The target is a bacterial phosphotyrosine protein phosphatase I domain-containing protein: MTRPLRVVFVCAQNKLRSPTAEAVFRTMDGWEVTSAGTNRDAITPVSRDLLEWADVAVCMEKRHRDVLRQQFRGALPDERLVTLGIPDDYEFMDAALVALLERLVPWRLDGVTPRMDA

The starting design is a 92-residue minibinder: MIKLTKKILKKFAKGAKKLLKEQYGIKEAEVSIDIDPDDGMAMVRIKAKKLLLIFYVALDGKDVIFAVGGKVSKKFLKSLDKVHAELLKELQ

The two are predicted to dock like this:
């Protein structure tokens, strides 16, 4: 299995935090990235199909992970739902947000591998 | 291990708040601790003005990280790294 790791970055509205993460990691070798939001009115709302496509969901906050776990049960195993703890305090591509993402995301995803299709 | 992890997170927060006061004159910082066995992680966030400090501990005790969002001096980072290093010894 040599395919890229499929990463979805998740926040509520998909306007600021998760699009920043997508942009930062768009060129990461071995990763295929996208982003989505937990709210129905998000720019790209999370769907079961998206979570079934993903190998890991990187949630900005615990509350976003809780939505995925509760509303999309079985789409992506719980151990592949990770959180960063980054609050809704940043504009798109804010240097402070980029610094947090660059530090935390690779560390959180260390050792995570593409899942096997069932 | 959860009790030790919570103690370590509180010590990091105390050290970080001391550094914010000493080096930036910041007397008020919002501290939140989140211990999440389902995620296998625990963290403390220290938020002050435009700064966010995060200290993560893996609950298996094998790994820790800190991250800083915002503009801080190299002196502050070096001081914070010393707090981190001392607390890492307590996890081992």
């Amino acid at each position: 299995m040599t395919r890229p790791l499929r990463v979805v970055f998740v926040c509520a509205q998909n306007k600021l935090r998760s699009p920043t993460a997508e942009a930062v990691f768009r060129t990461m070798d071995g990763w295929e990235v996208t982003s989505a939001g937990t709210n129905r009115d998000a720019i790209t709302p999370v769907s079961r199909d998206l979570l079934e496509w993903a190998d890991v969901a990187v949630c900005m906050e615990k509350r976003h992970r809780d939505v995925l776990r509760q509303q999309f049960r079985g789409a992506l195993p719980d151990e592949r739902l990770v959180t960063l703890g980054i609050p809704d305090d940043y504009e798109f591509m804010d240097a402070a947000l980029v610094a947090l993402l660059e530090r935390l995301v690779p560390w959180r995803l260390d050792g995570v591998t593409p899942r096997m299709d069932a | 291990m959860i009790k030790l992890t919570k103690k370590i997170l509180k010590k990091f927060a105390k050290g970080a708040k001391k550094l914010l006061k000493e080096q930036y004159g910041i007397k008020e910082a919002e501290v939140s601790i989140d211990i999440d066995p389902d995620d296998g992680m625990a963290m403390v966030r220290i938020k002050a003005k435009k700064l966010l400090l995060i200290f993560y501990v893996a609950l298996d005790g094998k790994d820790v990280i800190f991250a800083v969002g915002g503009k801080v001096s190299k002196k502050f980072l070096k001081s914070l790294d010393k707090v981190h290093a001392e607390l890492l010894k307590e996890l081992q």

The site combines a basic patch (target Lys62, Arg65 and Arg69), a strand and loop running from target Thr83 to Tyr90, and a helical surface bearing target Leu100, Arg103, Leu104, Trp107 and Arg108. The binder meets it with four strands and their loops. All structures and binding effects here come from computation, and none is measured. Every change is in the binder, and each variant is compared with the parent sequence, the best design up to that point.

What does Ala58Pro do in the third strand?

Prediction: The modelled interface improves. Alanine has no lasting contact with the target, whereas proline rests against target Trp107, although binder Asp63 loses its hold there. Proline's ring probably suits the flat aromatic surface. This variant becomes the parent sequence.

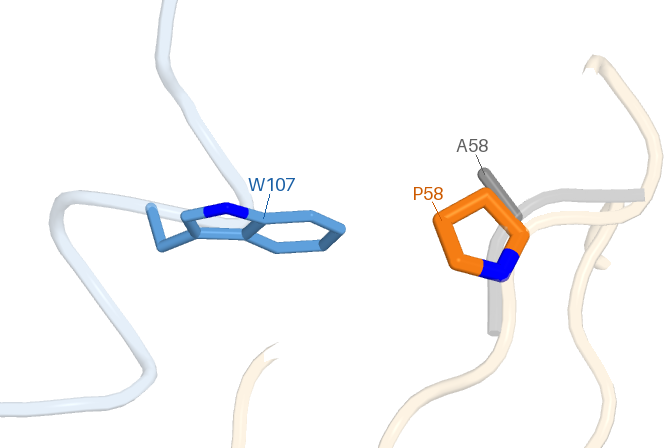
Ala58Pro beside target Trp107, with the old side chain gray, the new one orange and the target blue. The close-ups each come from a single predicted structure, whose polar contacts are dashed; a bond that most other predictions lack is treated as absent in the text.

How does Asp36Gln+Tyr56Val fare?

Prediction: Predicted binding is weaker. In the first strand, Gln36 touches target Lys62 but gives up aspartate's salt bridge to target Arg65. In the third, Val56 keeps target Trp107 but loses tyrosine's backbone hydrogen bond to target Leu84 and its packing with Leu84, Leu104 and Arg108. Either change could be responsible.

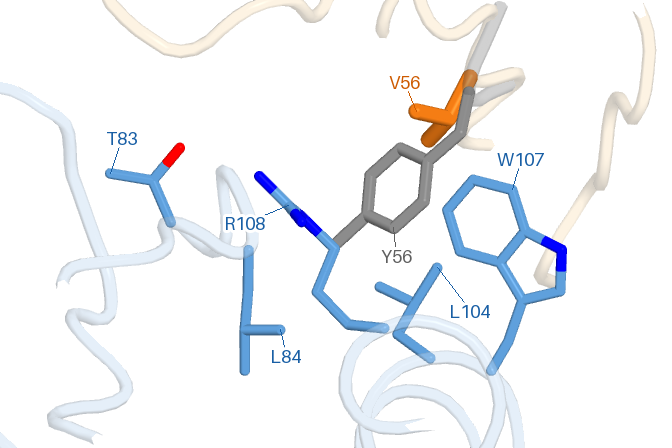
Tyr56Val with target Leu84, Leu104, Trp107 and Arg108.

What follows from Pro58Ala+Ile65Asn?

Prediction: The pair is computed to be unfavorable. Alanine undoes proline's useful contact with target Trp107, although binder Asp63 returns there. In the fourth strand, Asn65 still touches that tryptophan but replaces packing against target Arg103 with a hydrogen bond. Its own share of the cost is unresolved.

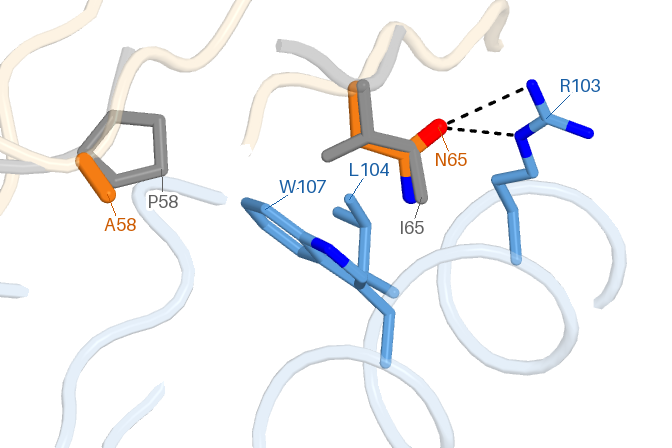
Pro58Ala+Ile65Asn with target Arg103, Leu104 and Trp107.

Does Lys47Arg matter in the second strand?

Prediction: It is predicted to be neutral. Both side chains form a salt bridge with target Asp89, and arginine also reaches target Pro87. Either positive group appears to serve, and the parent sequence keeps lysine.

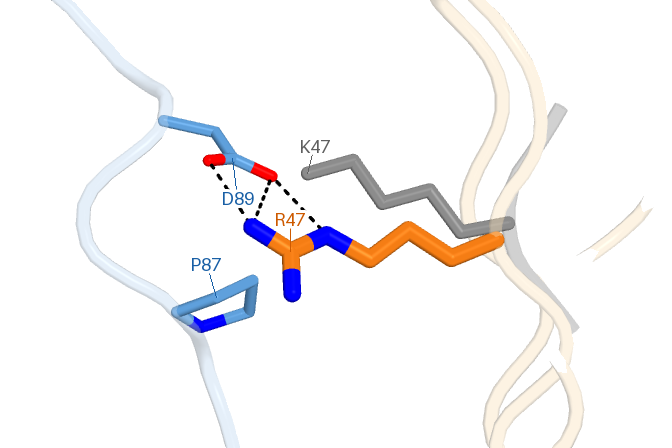
Lys47Arg beside target Pro87 and Asp89.

What is the effect of Ile65Ser?

Prediction: The modelled interface deteriorates sharply. Isoleucine lies against target Arg103 and Trp107, while serine reaches only the tryptophan, and binder Tyr56 slips from target Arg108. Serine is probably too small and polar to cover the hydrocarbon stem of the arginine alongside the aromatic ring.

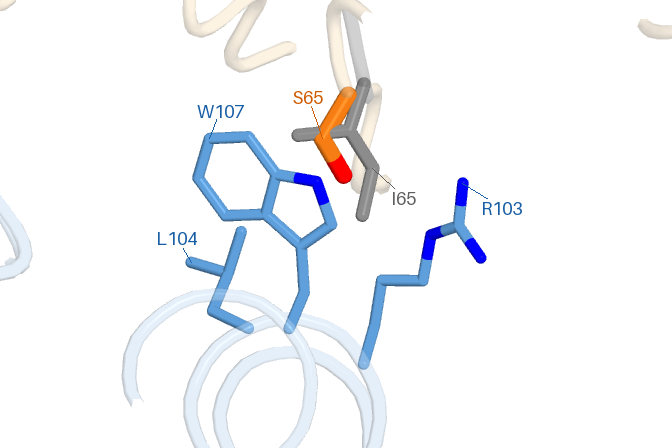
Ile65Ser with target Arg103, Leu104 and Trp107.

How does Met43Leu+Gly70Val compare?

Prediction: This variant is much less likely to bind, by the model. Flexible Met43 in the second strand fits against target Thr83 and Leu84, whereas branched leucine only grazes target Leu84 and Gly85. Binder Asp39 and Met41 lose contacts too. Val70 sits more firmly against target Ala96 but may strain a loop suited to glycine. The two effects cannot be separated.

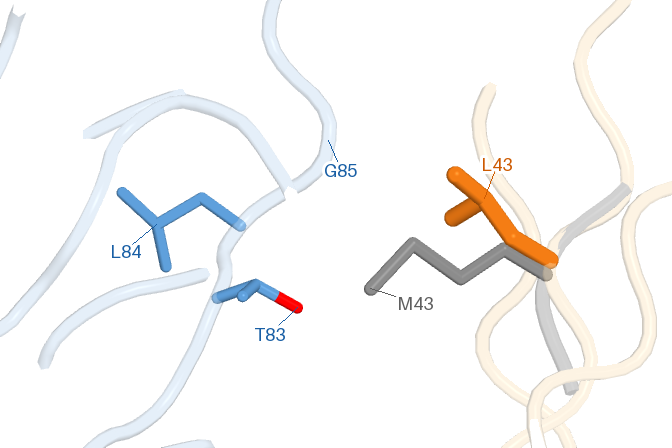
Met43Leu beside target Thr83, Leu84 and Gly85.

What happens with Leu52Tyr in the third strand?

Prediction: Predicted binding is about the same. Tyrosine preserves leucine's packing against target Pro87, reaches target Leu100 and hydrogen-bonds to the backbone of target Gly85. The additions bring no evident gain, so leucine stays.

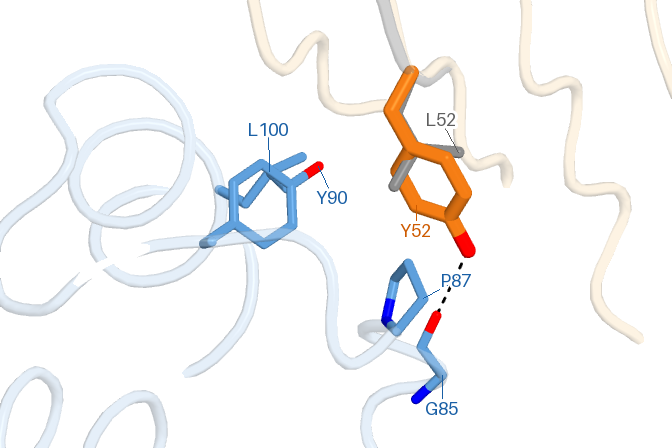
Leu52Tyr with target Gly85, Pro87, Tyr90 and Leu100.

And Val68Glu in the fourth strand?

Prediction: It is predicted to be strongly deleterious. Both residues merely brush target Ala99 and Leu100, so direct contacts explain little. Elsewhere, binder Met43 parts from target Leu84, and binder Tyr56 from target Arg108. Losing valine, which favors strands, may shift how the sheet sits.

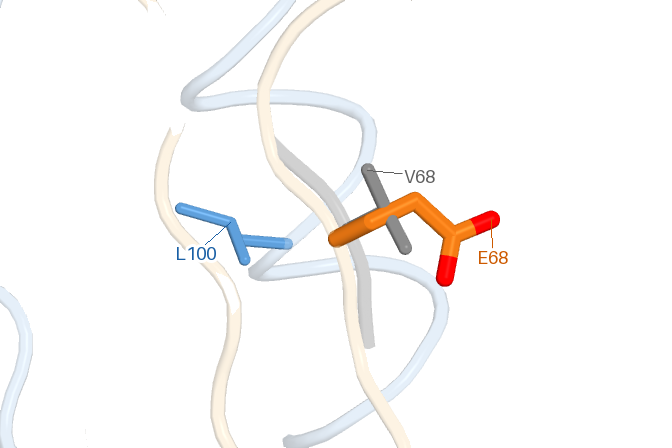
Val68Glu near target Leu100.

Where does Asp38Tyr+Val68Leu stand?

Prediction: Predicted binding is far weaker. Loop residue Asp38 forms a salt bridge with target Arg69, while tyrosine finds no stable partner. Leu68, like valine, only skims target Ala99 and Leu100, and binder Tyr56 loses target Arg108. The missing charge pair is a plausible cause, but replacing valine may also contribute.

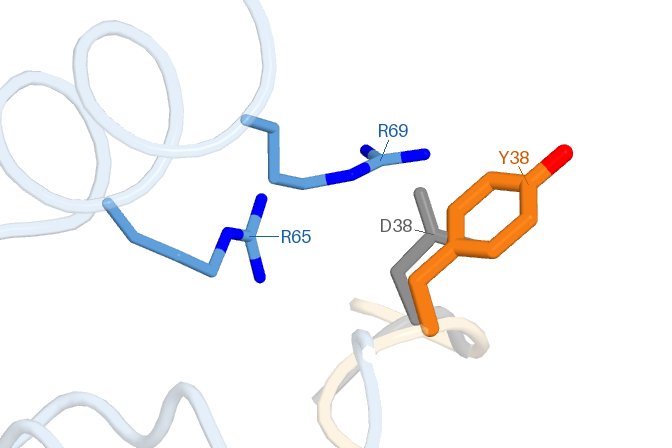
Asp38Tyr with target Arg65 and Arg69.

What does Leu52Glu bring?

Prediction: The change is computed to be highly unfavorable. Glutamate hydrogen-bonds to target Tyr90 but abandons target Pro87, and contacts rearrange around binder Met43, Arg45 and Tyr56. Since leucine and tyrosine both cover that proline and fare alike, the position seems to need a nonpolar surface.

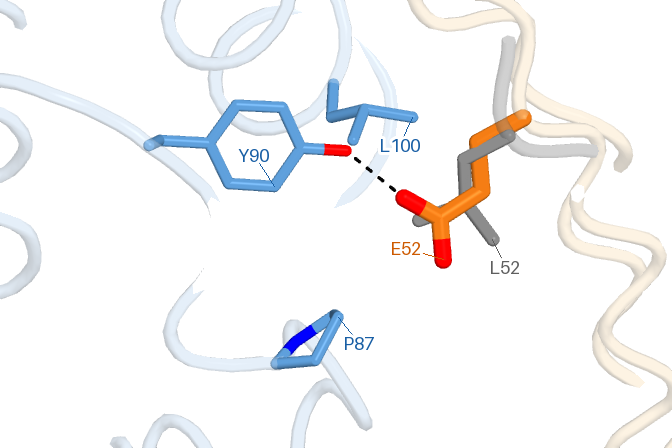
Leu52Glu with target Pro87, Tyr90 and Leu100.

How does the interface respond to Arg45Glu+Ile65Glu?

Prediction: The modelled interface deteriorates greatly. In the second strand, Arg45 hydrogen-bonds to the backbone of target Gly85, which glutamate hardly reaches. Glu65 keeps target Trp107 and trades packing against target Arg103 for a salt bridge. That new charge pair does not rescue the variant, though either change could carry the cost.

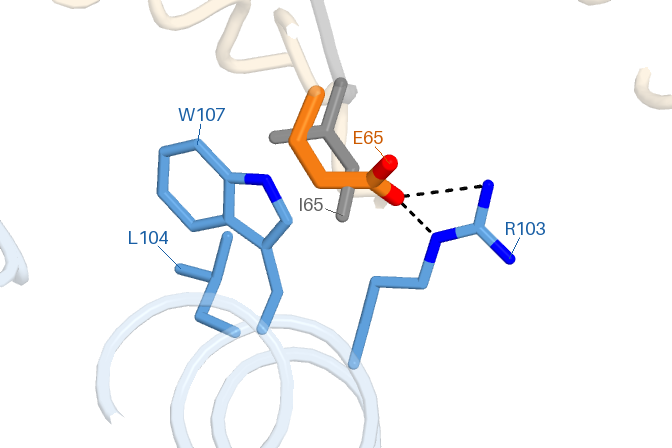
Ile65Glu with target Arg103, Leu104 and Trp107.

What comes of Tyr56Gln+His84Gln?

Prediction: Predicted binding is stronger. Gln56 keeps the backbone hydrogen bond to target Leu84 and the contact with Leu104, sheds tyrosine's other packing, and hydrogen-bonds to target Arg108. Binder Ile54, Asp63 and Ala67 gain contacts on the helical surface, while binder Asp39 loosens on target Thr83. The slimmer amide may let the sheet settle closer. Binder position 84, in the second helix, has no steady target contact before or after, but an indirect contribution remains possible. Both changes enter the parent sequence.

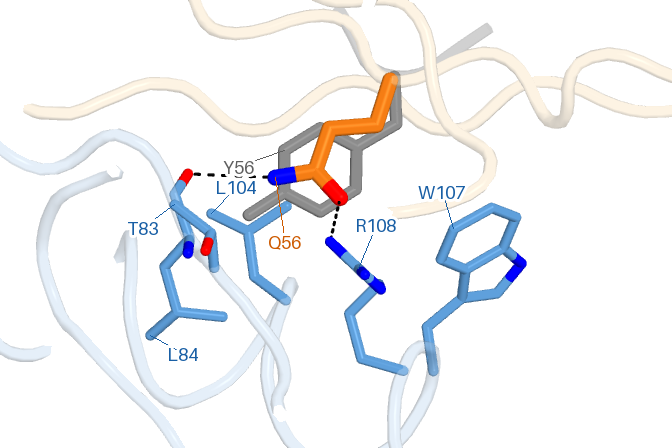
Tyr56Gln with target Leu84, Leu104, Trp107 and Arg108.

How does Ile54Tyr fare in the third strand?

Prediction: It is less likely to bind, by the model. Isoleucine touches target Leu100 and Leu104. Tyrosine leaves Leu100 and hydrogen-bonds to the backbone of target Leu84 and Gly85, while binder Asp38, Met43 and Leu52 each lose packing. The larger ring may disturb the surrounding fit.

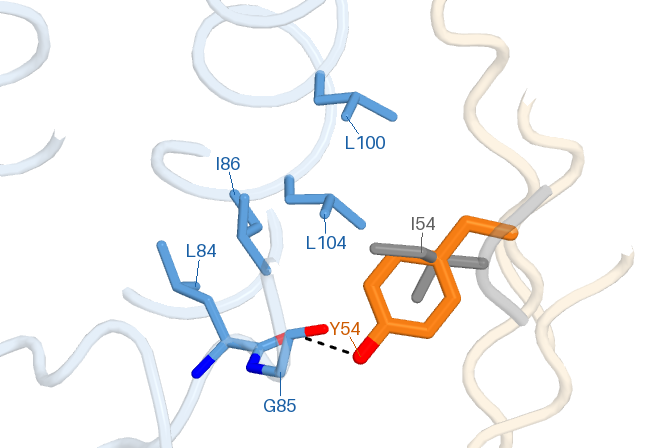
Ile54Tyr with target Leu84, Gly85, Leu100 and Leu104.

What is the result of Arg45His+Leu53Ile?

Prediction: The pair is predicted to be beneficial. Histidine, like arginine, lies against target Gly85 and hydrogen-bonds to its backbone. Position 53 has no persistent target contact with either residue, and binder Ile54 loses target Leu104. The contacts do not explain the gain, though isoleucine's preference for strands might help. Both changes are carried forward.

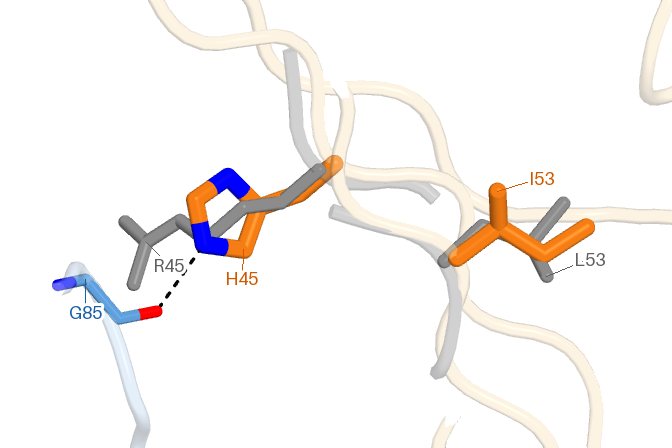
Arg45His+Leu53Ile with target Gly85.

What about Ile65Glu+Gly70Leu?

Prediction: Predicted binding is much weaker. Glu65 retains packing with target Arg103 and Trp107 and adds a salt bridge to the arginine. Leu70, like glycine, scarcely meets target Ala96, and binder Gln56 and Lys71 gain contacts. None of this accounts for the decline, which may reflect a partly buried charge or the loss of a flexible glycine.

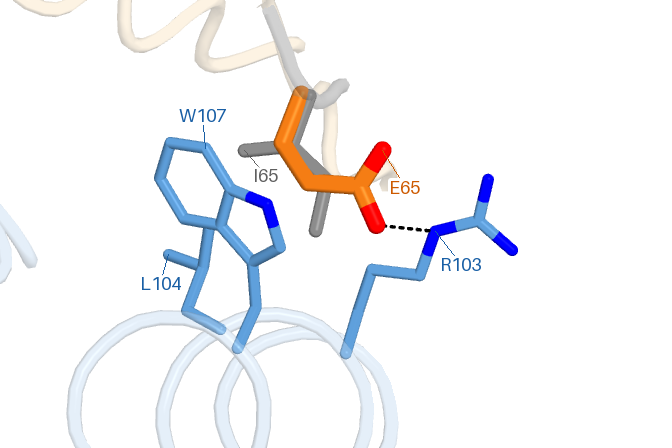
Ile65Glu beside target Arg103, Leu104 and Trp107.

How does Asp38Lys+Phe66Asp turn out?

Prediction: It is computed to be very unfavorable. The binder cannot be placed reliably, so its new contacts are unknown. In the parent sequence, Asp38 pairs with target Arg69, and Phe66 hydrogen-bonds through its backbone to target Arg103. Lysine may repel the basic patch, and aspartate may destabilize the fourth strand.

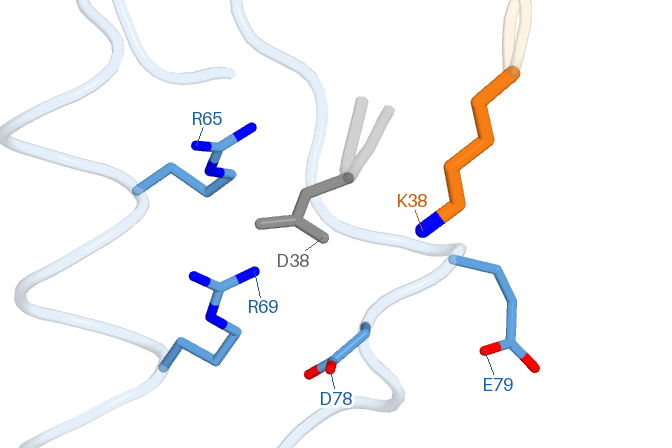
Asp38Lys, overlaid on the parent sequence's pose, near target Arg65 and Arg69.

What does Ile65Phe+Ala67Ser do in the fourth strand?

Prediction: The modelled interface deteriorates. Phe65 keeps isoleucine's partners and adds target Leu104, while binder Asp63 loses packing with target Trp107. Ser67 still touches target Leu104 but exchanges alanine's packing against target Leu100 and Arg103 for a hydrogen bond to the Leu100 backbone. Extra bulk or a hydroxyl in nonpolar surroundings could be at fault.

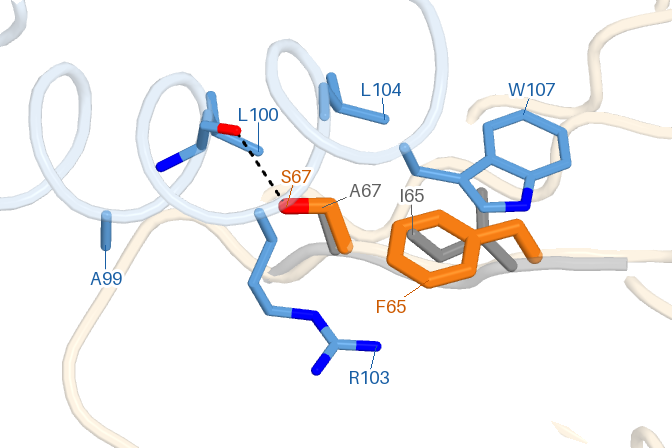
Ile65Phe+Ala67Ser with target Leu100, Arg103, Leu104 and Trp107.

The best design overall carries Arg45His+Leu53Ile+Tyr56Gln+Pro at 58 in place of alanine, together with His84Gln. Its interface is confidently modelled, and its predicted binding is far stronger than the starting design's: MIKLTKKILKKFAKGAKKLLKEQYGIKEAEVSIDIDPDDGMAMVHIKAKKLLIIFQVPLDGKDVIFAVGGKVSKKFLKSLDKVQAELLKELQ

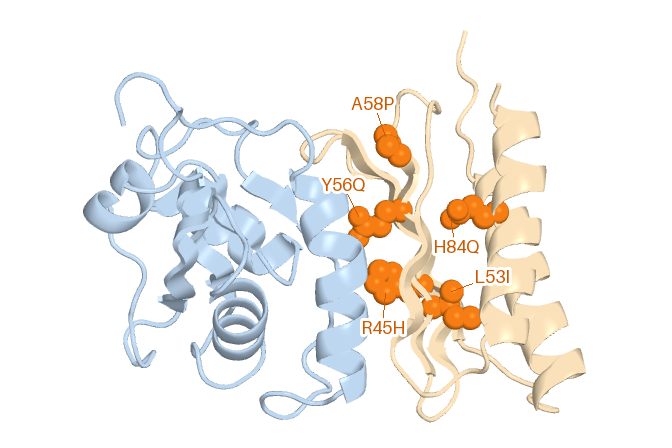
The final complex, with the target pale blue, the binder pale orange and side chains that differ from the start as orange spheres.

The predictions favor a binder that covers the target's helical surface with compact nonpolar side chains: Pro58 and Met41 against target Trp107, Ile65 against target Arg103 and Trp107, and Ile54 and Ala67 by target Leu100. Along the target's strand and loop, they favor flexible Met43, a leucine or tyrosine at binder position 52 over target Pro87, and hydrogen bonds from binder Gln56 and His45 to the backbone of target Leu84 and Gly85. Those last two binder residues are each supported only as part of a pair of changes.

Complementary charges surround this core. Binder Asp34, Asp36, Asp38 and Asp39 meet target Lys62, Arg65, Arg69 and Arg108 respectively, and lysine or arginine at binder position 47 meets target Asp89.

The predictions disfavor polar replacements for binder Ile65, glutamate at 52 or 68, and tyrosine at 54. Paired changes also advise caution in replacing binder Asp36, Asp38, Met43, Phe66, Ala67 or Gly70. On this surface, an added hydrogen bond or salt bridge is often not predicted to repay the loss of a well-fitting nonpolar side chain.